Interface edits in a minibinder against UPF0102 protein C8D99_101180

The starting design was a helical minibinder of 87 residues that lay against its target, UPF0102 protein C8D99_101180 from Synergistales, mainly through helix 3. All structures and outcomes here are computed predictions, unverified by measurement.

Target sequence: MTAEHLERGRRGEEIAAAYLADLGWKILDRNVVFRGGELDVVALSGGELVVVEVRTRSEGWMQRGEESVGPRKLGRLVRAGRRYVEARGWDGPWRIDILSVTLHPGKDASVERFEDVTAGAYLT

Starting design: MTLEEARKFVEEAREKLEKYQELYENGEEVDEDEMRELMKEIQNYMAGLVEMYKTANEEEKKEIEELKKELERIFYKVYRLLNLIQQ

Folding the sequences together gives this model.
Amino acid sequence: MTAEHLERGRRGEEIAAAYLADLGWKILDRNVVFRGGELDVVALSGGELVVVEVRTRSEGWMQRGEESVGPRKLGRLVRAGRRYVEARGWDGPWRIDILSVTLHPGKDASVERFEDVTAGAYLT
Amino acid sequence: MTLEEARKFVEEAREKLEKYQELYENGEEVDEDEMRELMKEIQNYMAGLVEMYKTANEEEKKEIEELKKELERIFYKVYRLLNLIQQ
């Protein structure tokens, strides 16, 4: 993993955190690593817990072939999110969102949020 | 693949998603295999857009980026609906 990738990831997560805070969400955890997997951001949107996967794109992302979150990654997020919710003792609703952050040189980043990509993460 | 072909595919994919959503909302059966094939086709078209980008001019690059973003939106919505159906 290159220094440029780590730096882009940090900038994307900082932008994501600010974006979520501007929505009025409360950030509970960031960069969670546990036996059940990895989660980028966990936040509260009112009474709902939201696992937010942050995807950062910079200039040249098309040329580098940076990919969307595919079905295998989405499946891993569901499993990790469920284990996180169980470990936290969360009884309420929860979901998984994807936050796509596009960095623009000399301009504000573009942020797009794809809500509830896994249909409520099967709150079983 | 051409930009015109990609534009037409995006329109087709959007129409298919709307059809699946209507069927689901009406309690009607939705063909899950067709939905999975659409997801695969979307991924193939996105890969083609990445290839086109390498030799595109600046106007084309902007359109290619938007087409890929639109396909990503459709992909996530089809994936979400497929999960709802499988519950």

Residues belong to the binder unless marked as the target's. At one end of the interface, helix 2 and K68 rested on target M62. In the middle, E72 and R73 formed salt bridges with target R57 and E112, respectively, and Y76 covered a hydrophobic patch. The binder's C-terminal end followed the target loop from D116 to Y122.

1. The first variant was V50→K + Y76→L. V50, on helix 2, touched target M62; Y76 contacted target V69, I98, F114 and V117 and hydrogen-bonded to the V69 backbone. The variant was predicted to bind more favorably than the start and became the working design. K50 only grazed target M62, while L76 gave up the hydrogen bond but sat among target V69, L74, I98 and F114. Y53 gained a bond to the target Q63 backbone. Leucine may fit the patch better, although neither edit was tested alone.

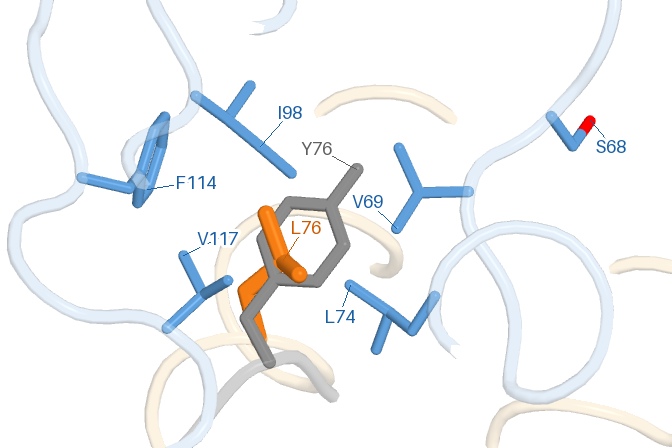
Y76→L near target V69, L74, I98 and F114, with the old side chain gray, the new one orange and target residues blue. Dashes in these pictures mark polar contacts in a single prediction; the description keeps to bonds found in a majority of the models.

2. Y53→H + R73→N replaced the helix 2 tyrosine lying on target M62 and Q63 and the arginine contacting target E112 and F114. Introducing the pair sharply lowered predicted affinity, and it was discarded. The variant could not be placed reliably on the target, so its contacts are unknown. Shortening both side chains plausibly cost packing and a salt bridge.

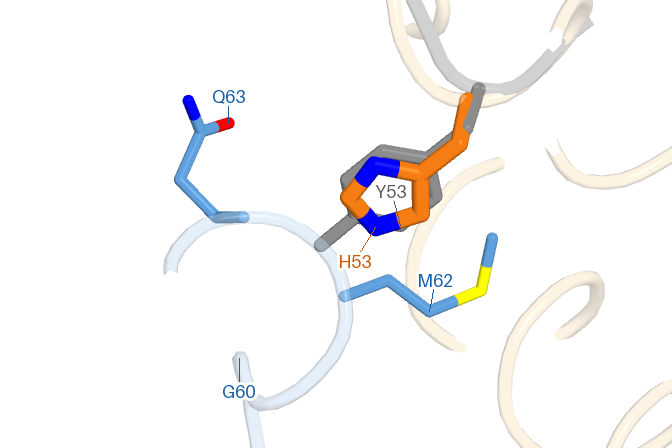
Y53→H, overlaid on the earlier design's pose, with target G60, M62 and Q63.

3. K69→M + Y79→F altered two helix 3 residues: K69 hydrogen-bonded to target T102, and Y79 touched target L74 and T118. Applied together, the edits yielded a tighter predicted binder and were carried forward. M69 lay against target R57 and W61, while F79 kept the tyrosine's partners. An uncharged, flexible chain may suit the surface beside that arginine, and position 79 apparently needed no hydroxyl.

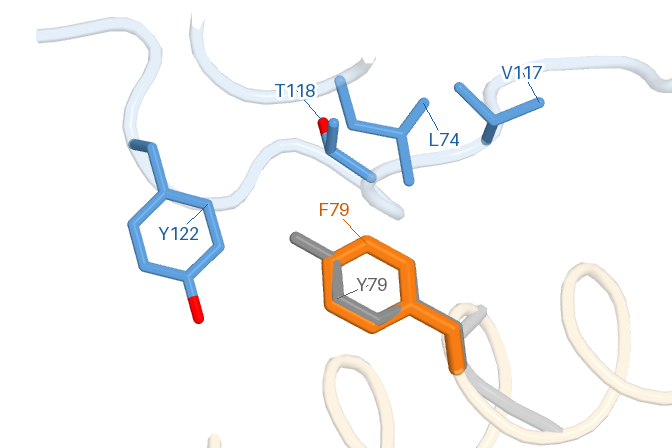
Y79→F with target L74, V117, T118 and Y122.

4. K62→L + R73→K changed a helix 3 lysine that grazed target E59 and the arginine paired with target E112. With these edits, binding was expected to be poorer, and neither was kept. L62 rested on target E59, and K73 retained the salt bridge and the contact with target F114. Leucine may be a poor neighbor for a carboxylate, or lysine may pack less well than arginine's broad tip.

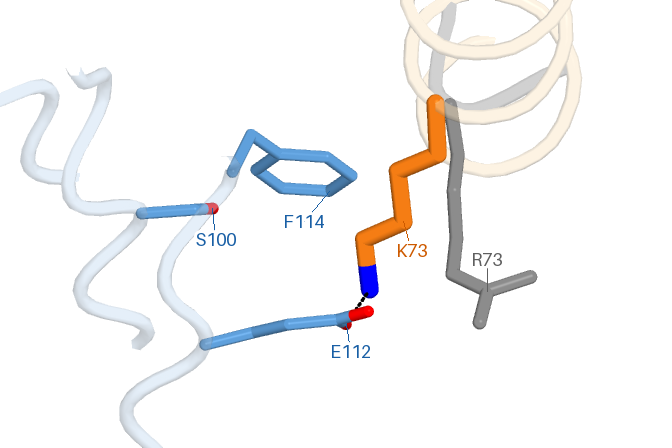
R73→K with target S100, E112 and F114.

5. I64→W + R80→Y + Q87→L spanned the interface. I64 touched target M62, R80 hydrogen-bonded to the target backbone at E115 and D116, and the terminal Q87 did so at A119. This variant was computed to bind less favorably than the working design, which stood. W64 and L87 made only glancing contact, and Y80 leaned on target D116 and A119. Losing the backbone bonds probably contributed.

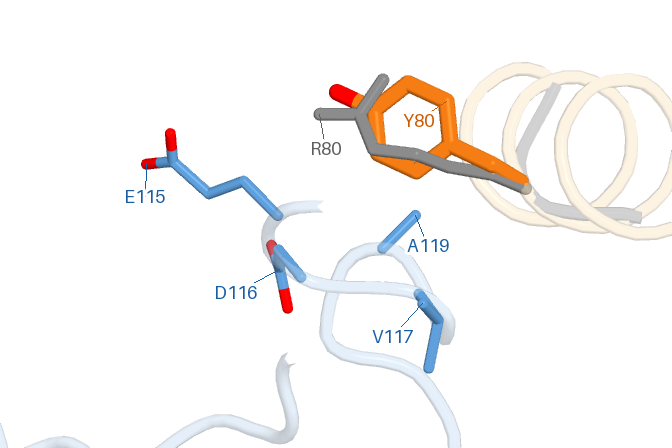
R80→Y with target E115, D116, V117 and A119.

6. L49→F + L76→F enlarged two leucines, one at the fringe of target M62 and one in the hydrophobic patch. Introducing the rings greatly reduced predicted affinity, and they were dropped. F49 remained peripheral, F76 missed target L74, and Y53 and K61 lost their hydrogen bonds to target Q63. A ring at 76 may be too bulky for the helix to seat as before.

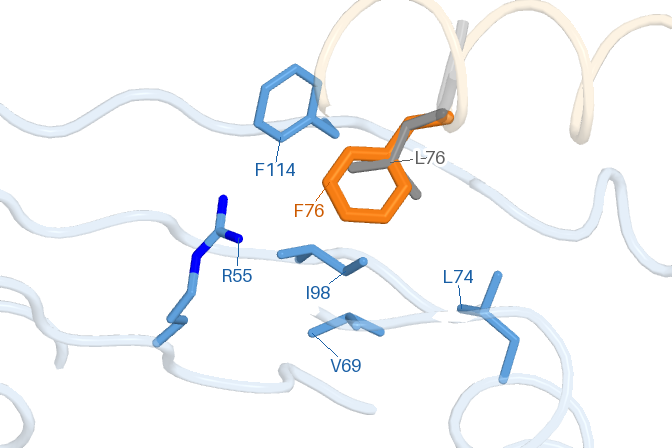
L76→F with target V69, L74, I98 and F114.

7. Next came L49→I + E65→D + R73→M. L49 grazed target M62, E65 on helix 3 hydrogen-bonded to the backbone of target G60, W61 and M62, and R73 paired with target E112. The edits yielded a much looser predicted binder and were not retained. I49 stayed marginal, D65 lost the backbone bonds, and M73 kept its packing without the salt bridge. Aspartate, one carbon shorter, probably could not reach, though the lost charge at 73 may also have mattered.

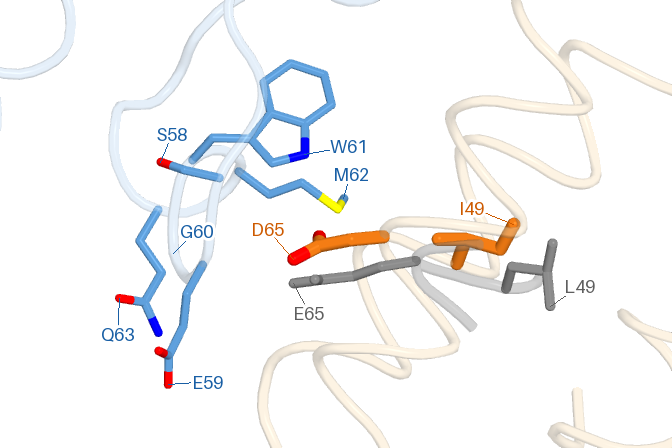
E65→D and L49→I with the target segment from S58 to Q63.

8. K68→H replaced a lysine that lay on target W61 and M62 and hydrogen-bonded to target S68. With this single edit, binding was expected to be better, and it joined the working design. H68 kept both packing partners. K50 now reached target M62 and bonded to target S68, E72 lost its own bond to that serine, and Q43 met target P71. A compact, largely neutral ring may suit this site better than a positive charge, given that target R57 is nearby.

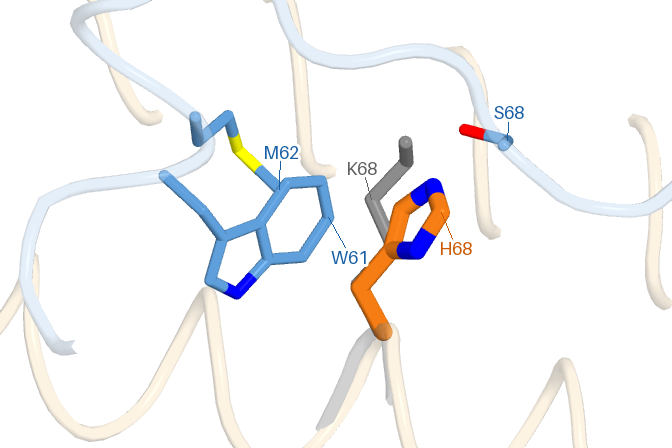
K68→H with target W61, M62 and S68.

9. E65→D + N83→T changed the glutamate holding the target backbone from G60 to M62 and an asparagine, late in helix 3, bonded to target T118 and Y122. The variant was predicted to bind far less favorably and was set aside. D65 traded the backbone bonds for a salt bridge with target R57 and a hydrogen bond to target W61; T83 touched only target A121. The new bridge apparently could not make up for the losses.

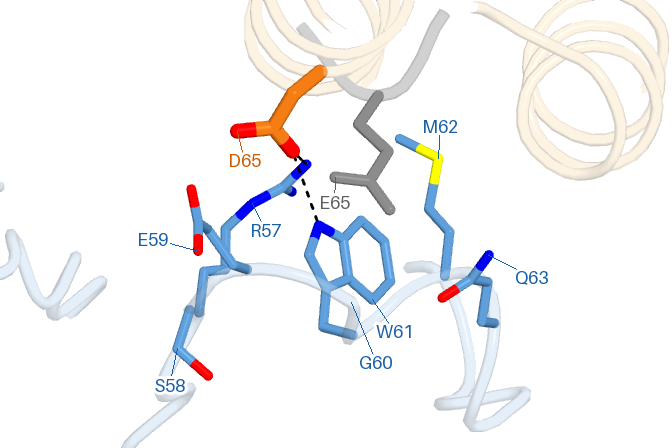
E65→D with target R57, G60, W61 and M62.

10. F79→S + N83→S + Q87→N shortened three side chains. F79 touched target L74, V117, T118 and Y122, N83 bonded to target T118 and Y122, and Q87 to target A119. Introducing them left predicted affinity about the same, and the working design stood. N87 disengaged, but the serines bonded to the target backbone, S79 at V117 and G120 and S83 at D116. These bonds may have offset the lost packing.

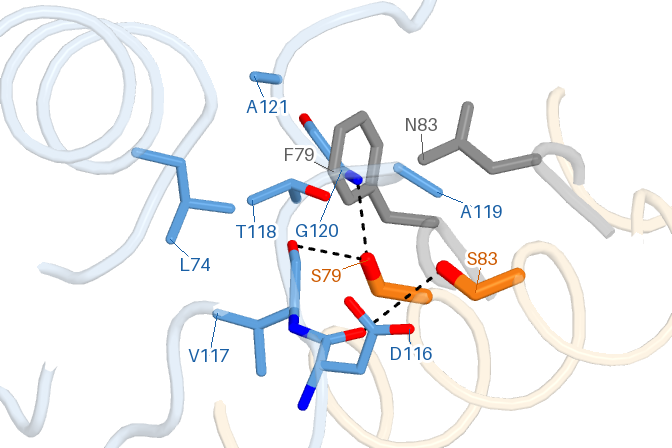
F79→S and N83→S with target L74 and the target loop from D116 to A121.

11. Q86→L altered a residue at the end of helix 3 with no lasting target contact. It yielded a binder predicted to be equivalent to the working design and was not adopted. L86 also stayed clear of the target, which probably explains the indifference.

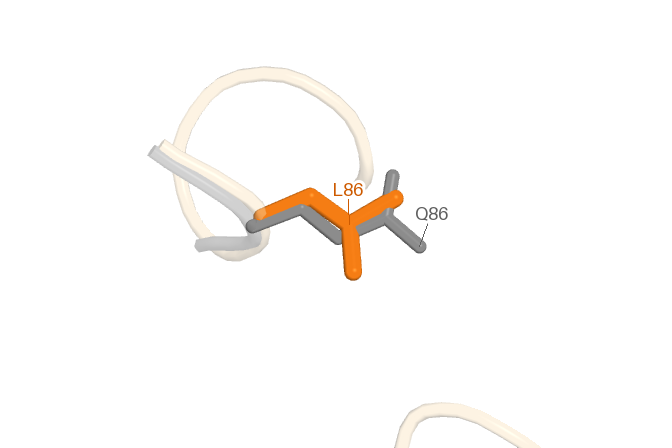
Q86→L, with no target residue near enough to be drawn.

12. E72→M + F75→V changed the middle of helix 3, where E72 formed salt bridges with target R55 and R57 and F75 covered target G70 and P71. With both edits, binding was expected to be far poorer, and they were discarded. M72 lay on target V69 and F114, and V75 scarcely reached the target. The added hydrophobic contact apparently did not replace the charge pairing and the ring's coverage.

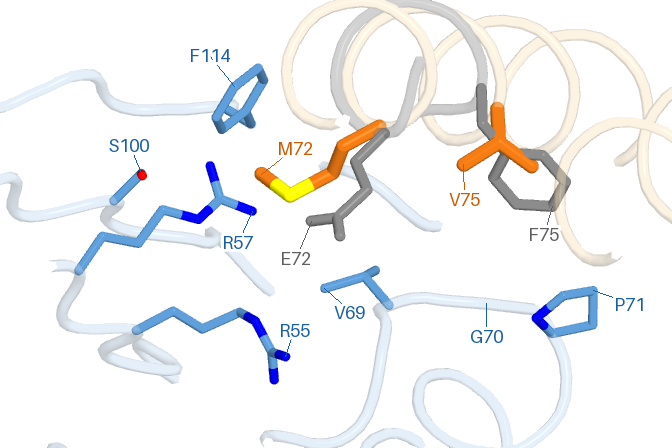
E72→M and F75→V with target R55, R57, V69, G70, P71 and F114.

13. Q43→M + L76→Y replaced a helix 2 glutamine touching target P71 and restored tyrosine where leucine filled the hydrophobic patch. The variant was computed to bind less favorably and was not kept. M43 still touched target P71, while Y76 lacked the contact with target L74. This agreed with variants 1 and 6 in suggesting a preference for leucine over a ring, though none isolated it.

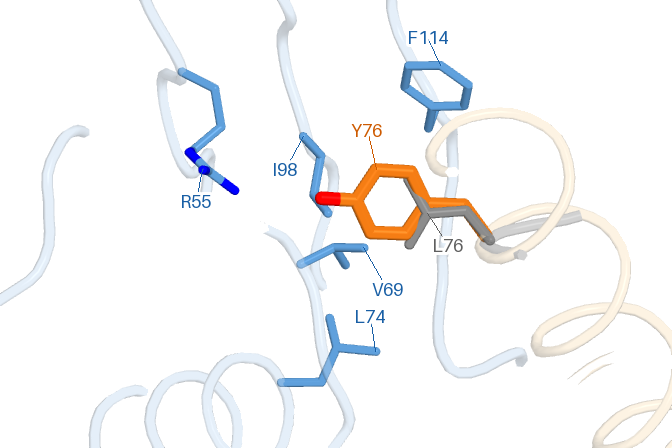
L76→Y with target V69, L74, I98 and F114.

14. Y53→T + H68→I + M69→Y involved one cluster: Y53 touched target M62 and Q63, H68 target W61 and M62, and M69 target R57 and W61. Introducing the set lowered predicted affinity steeply, and it was dropped. T53 lost target Q63, I68 made no stable contact, and Y69 left target W61 while bonding to target E112. Weaker coverage of the target helix from W61 to Q63 was the likely cause.

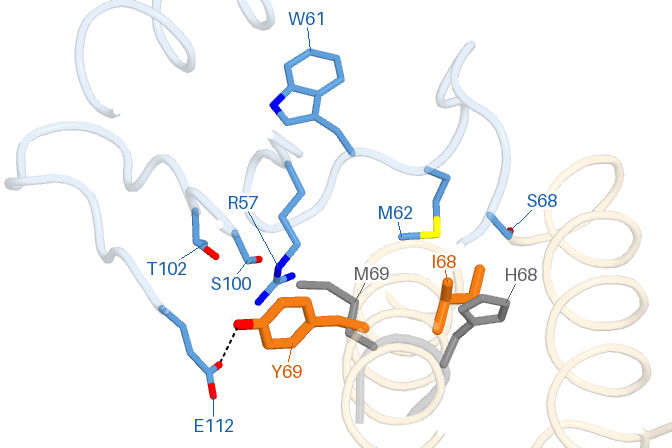
M69→Y and H68→I with target R57, W61, M62 and E112.

15. In M39→Q + M69→K + E72→Q, the original M39 on helix 2 had no regular partner, M69 lay on target R57 and W61, and E72 paired with target R55 and R57. The edits yielded a far looser predicted binder and were rejected. Q39 stayed free, K69 only brushed target T102 and E112, and Q72 bonded to the target V69 backbone without either salt bridge. Since glutamine nearly matches glutamate in size, the lost charge was a plausible contributor.

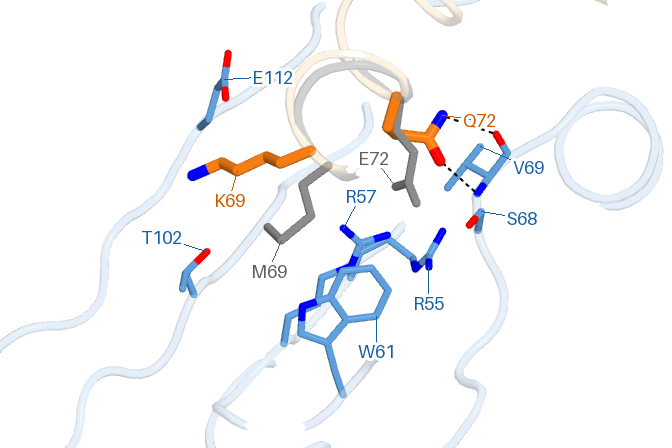
E72→Q and M69→K with target R55, R57, W61, V69, T102 and E112.

16. M69→K + E72→F again replaced the methionine on target R57 and W61 and the glutamate paired with the target arginines. With these edits, binding was expected to be much poorer, and the working design stood. The binder shifted, with K69 forming a salt bridge to target E112 and F72 lying on target V69, I98 and F114. Hydrogen bonds to target G60 and Q63 disappeared, suggesting that the original residues helped hold the helix in register.

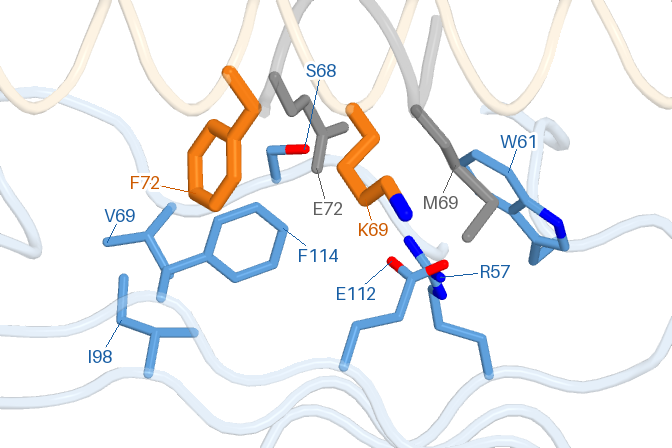
E72→F and M69→K with target R57, W61, V69, I98, E112 and F114.

17. N83→D replaced the amide bonded to the target T118 backbone and to target Y122. The variant was predicted to bind far less favorably and was discarded. D83 lost those bonds, touched target A119 and sat close to target D116, whose backbone R80 no longer held. Because serine had been tolerated here in variant 10, repulsion between the carboxylates was a likelier cause than the loss of asparagine's bonds alone.

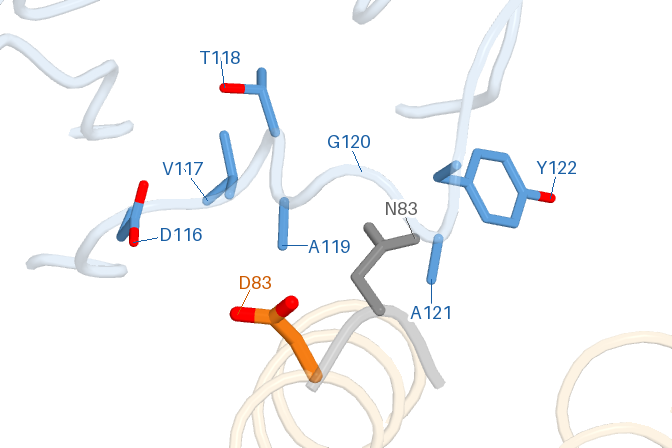
N83→D with target D116, T118, A119 and Y122.

18. E32→V + M46→I + I85→V changed two helix 2 residues and one in helix 3, none in sustained contact with the target. Introducing them raised predicted affinity, and all were carried forward. V32 and V85 remained off the interface, I46 grazed target S68, and E72 gained a bond to the target V69 backbone. These small changes do not clearly explain the gain.

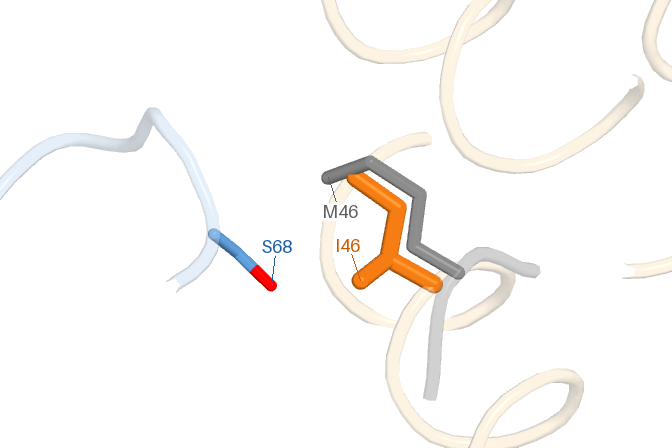
M46→I with target S68.

19. Y53→N + E65→Y + R73→M replaced the residues bonded, respectively, to target Q63, the target backbone from G60 to M62, and target E112. The combination yielded a much looser predicted binder and was not kept. N53 touched only target M62, Y65 lay on target R57, G60 and W61 without the backbone bonds, and M73 disengaged. Packing probably could not substitute for these polar anchors.

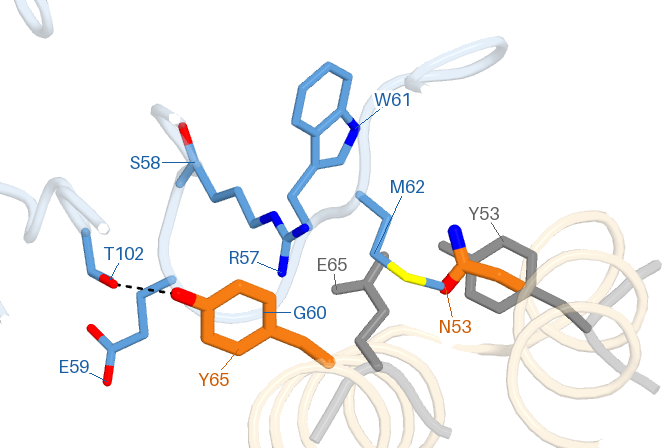
E65→Y and Y53→N with target R57, G60, W61 and M62.

The best design overall was variant 18, which carried E32→V + M46→I + V50→K + K68→H + K69→M + Y76→L + Y79→F + I85→V. It was predicted to bind far better than the start, and its interface was modelled with confidence.

Final design: MTLEEARKFVEEAREKLEKYQELYENGEEVDVDEMRELMKEIQNYIAGLKEMYKTANEEEKKEIEELHMELERIFLKVFRLLNLVQQ

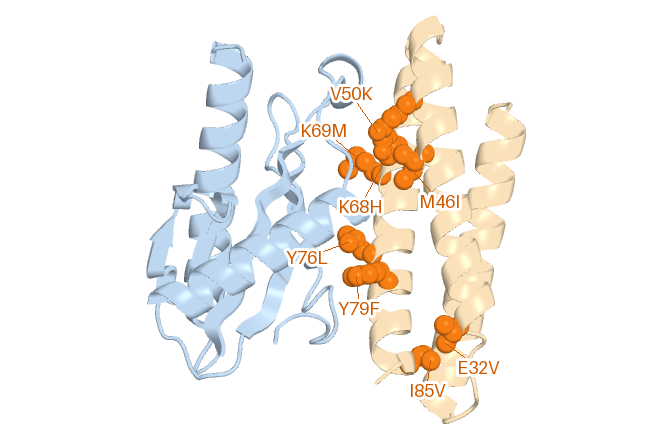
The final complex, with the target pale blue, the binder pale orange and side chains that differ from the start as orange spheres.

Against this target, the predictions favored a helix with a hydrophobic center flanked by polar anchors. At the center they favored leucine at 76, on target V69, L74, I98 and F114, beside phenylalanine at 75. The favored anchors were glutamate at 72 for target R55 and R57, arginine at 73 for target E112, and glutamate at 65, long enough to reach the target backbone from G60 to M62. Around target W61 to Q63, they favored tyrosine at 53, histidine at 68 and methionine at 69. Along the target's C-terminal loop, arginine at 80 held the backbone, and positions 79 and 83 accepted either phenylalanine and asparagine or a pair of serines.

The predictions disfavored a negative charge at 83, aromatic rings at 76, uncharged residues at 72 or 73, and shorter side chains at 53 or 65. Most large setbacks also broke the bond from Y53 to the target Q63 backbone, even when the edits lay elsewhere. Of these preferences, only those for histidine at 68 and against aspartate at 83 rested on single edits; the rest were inferred from edits made together.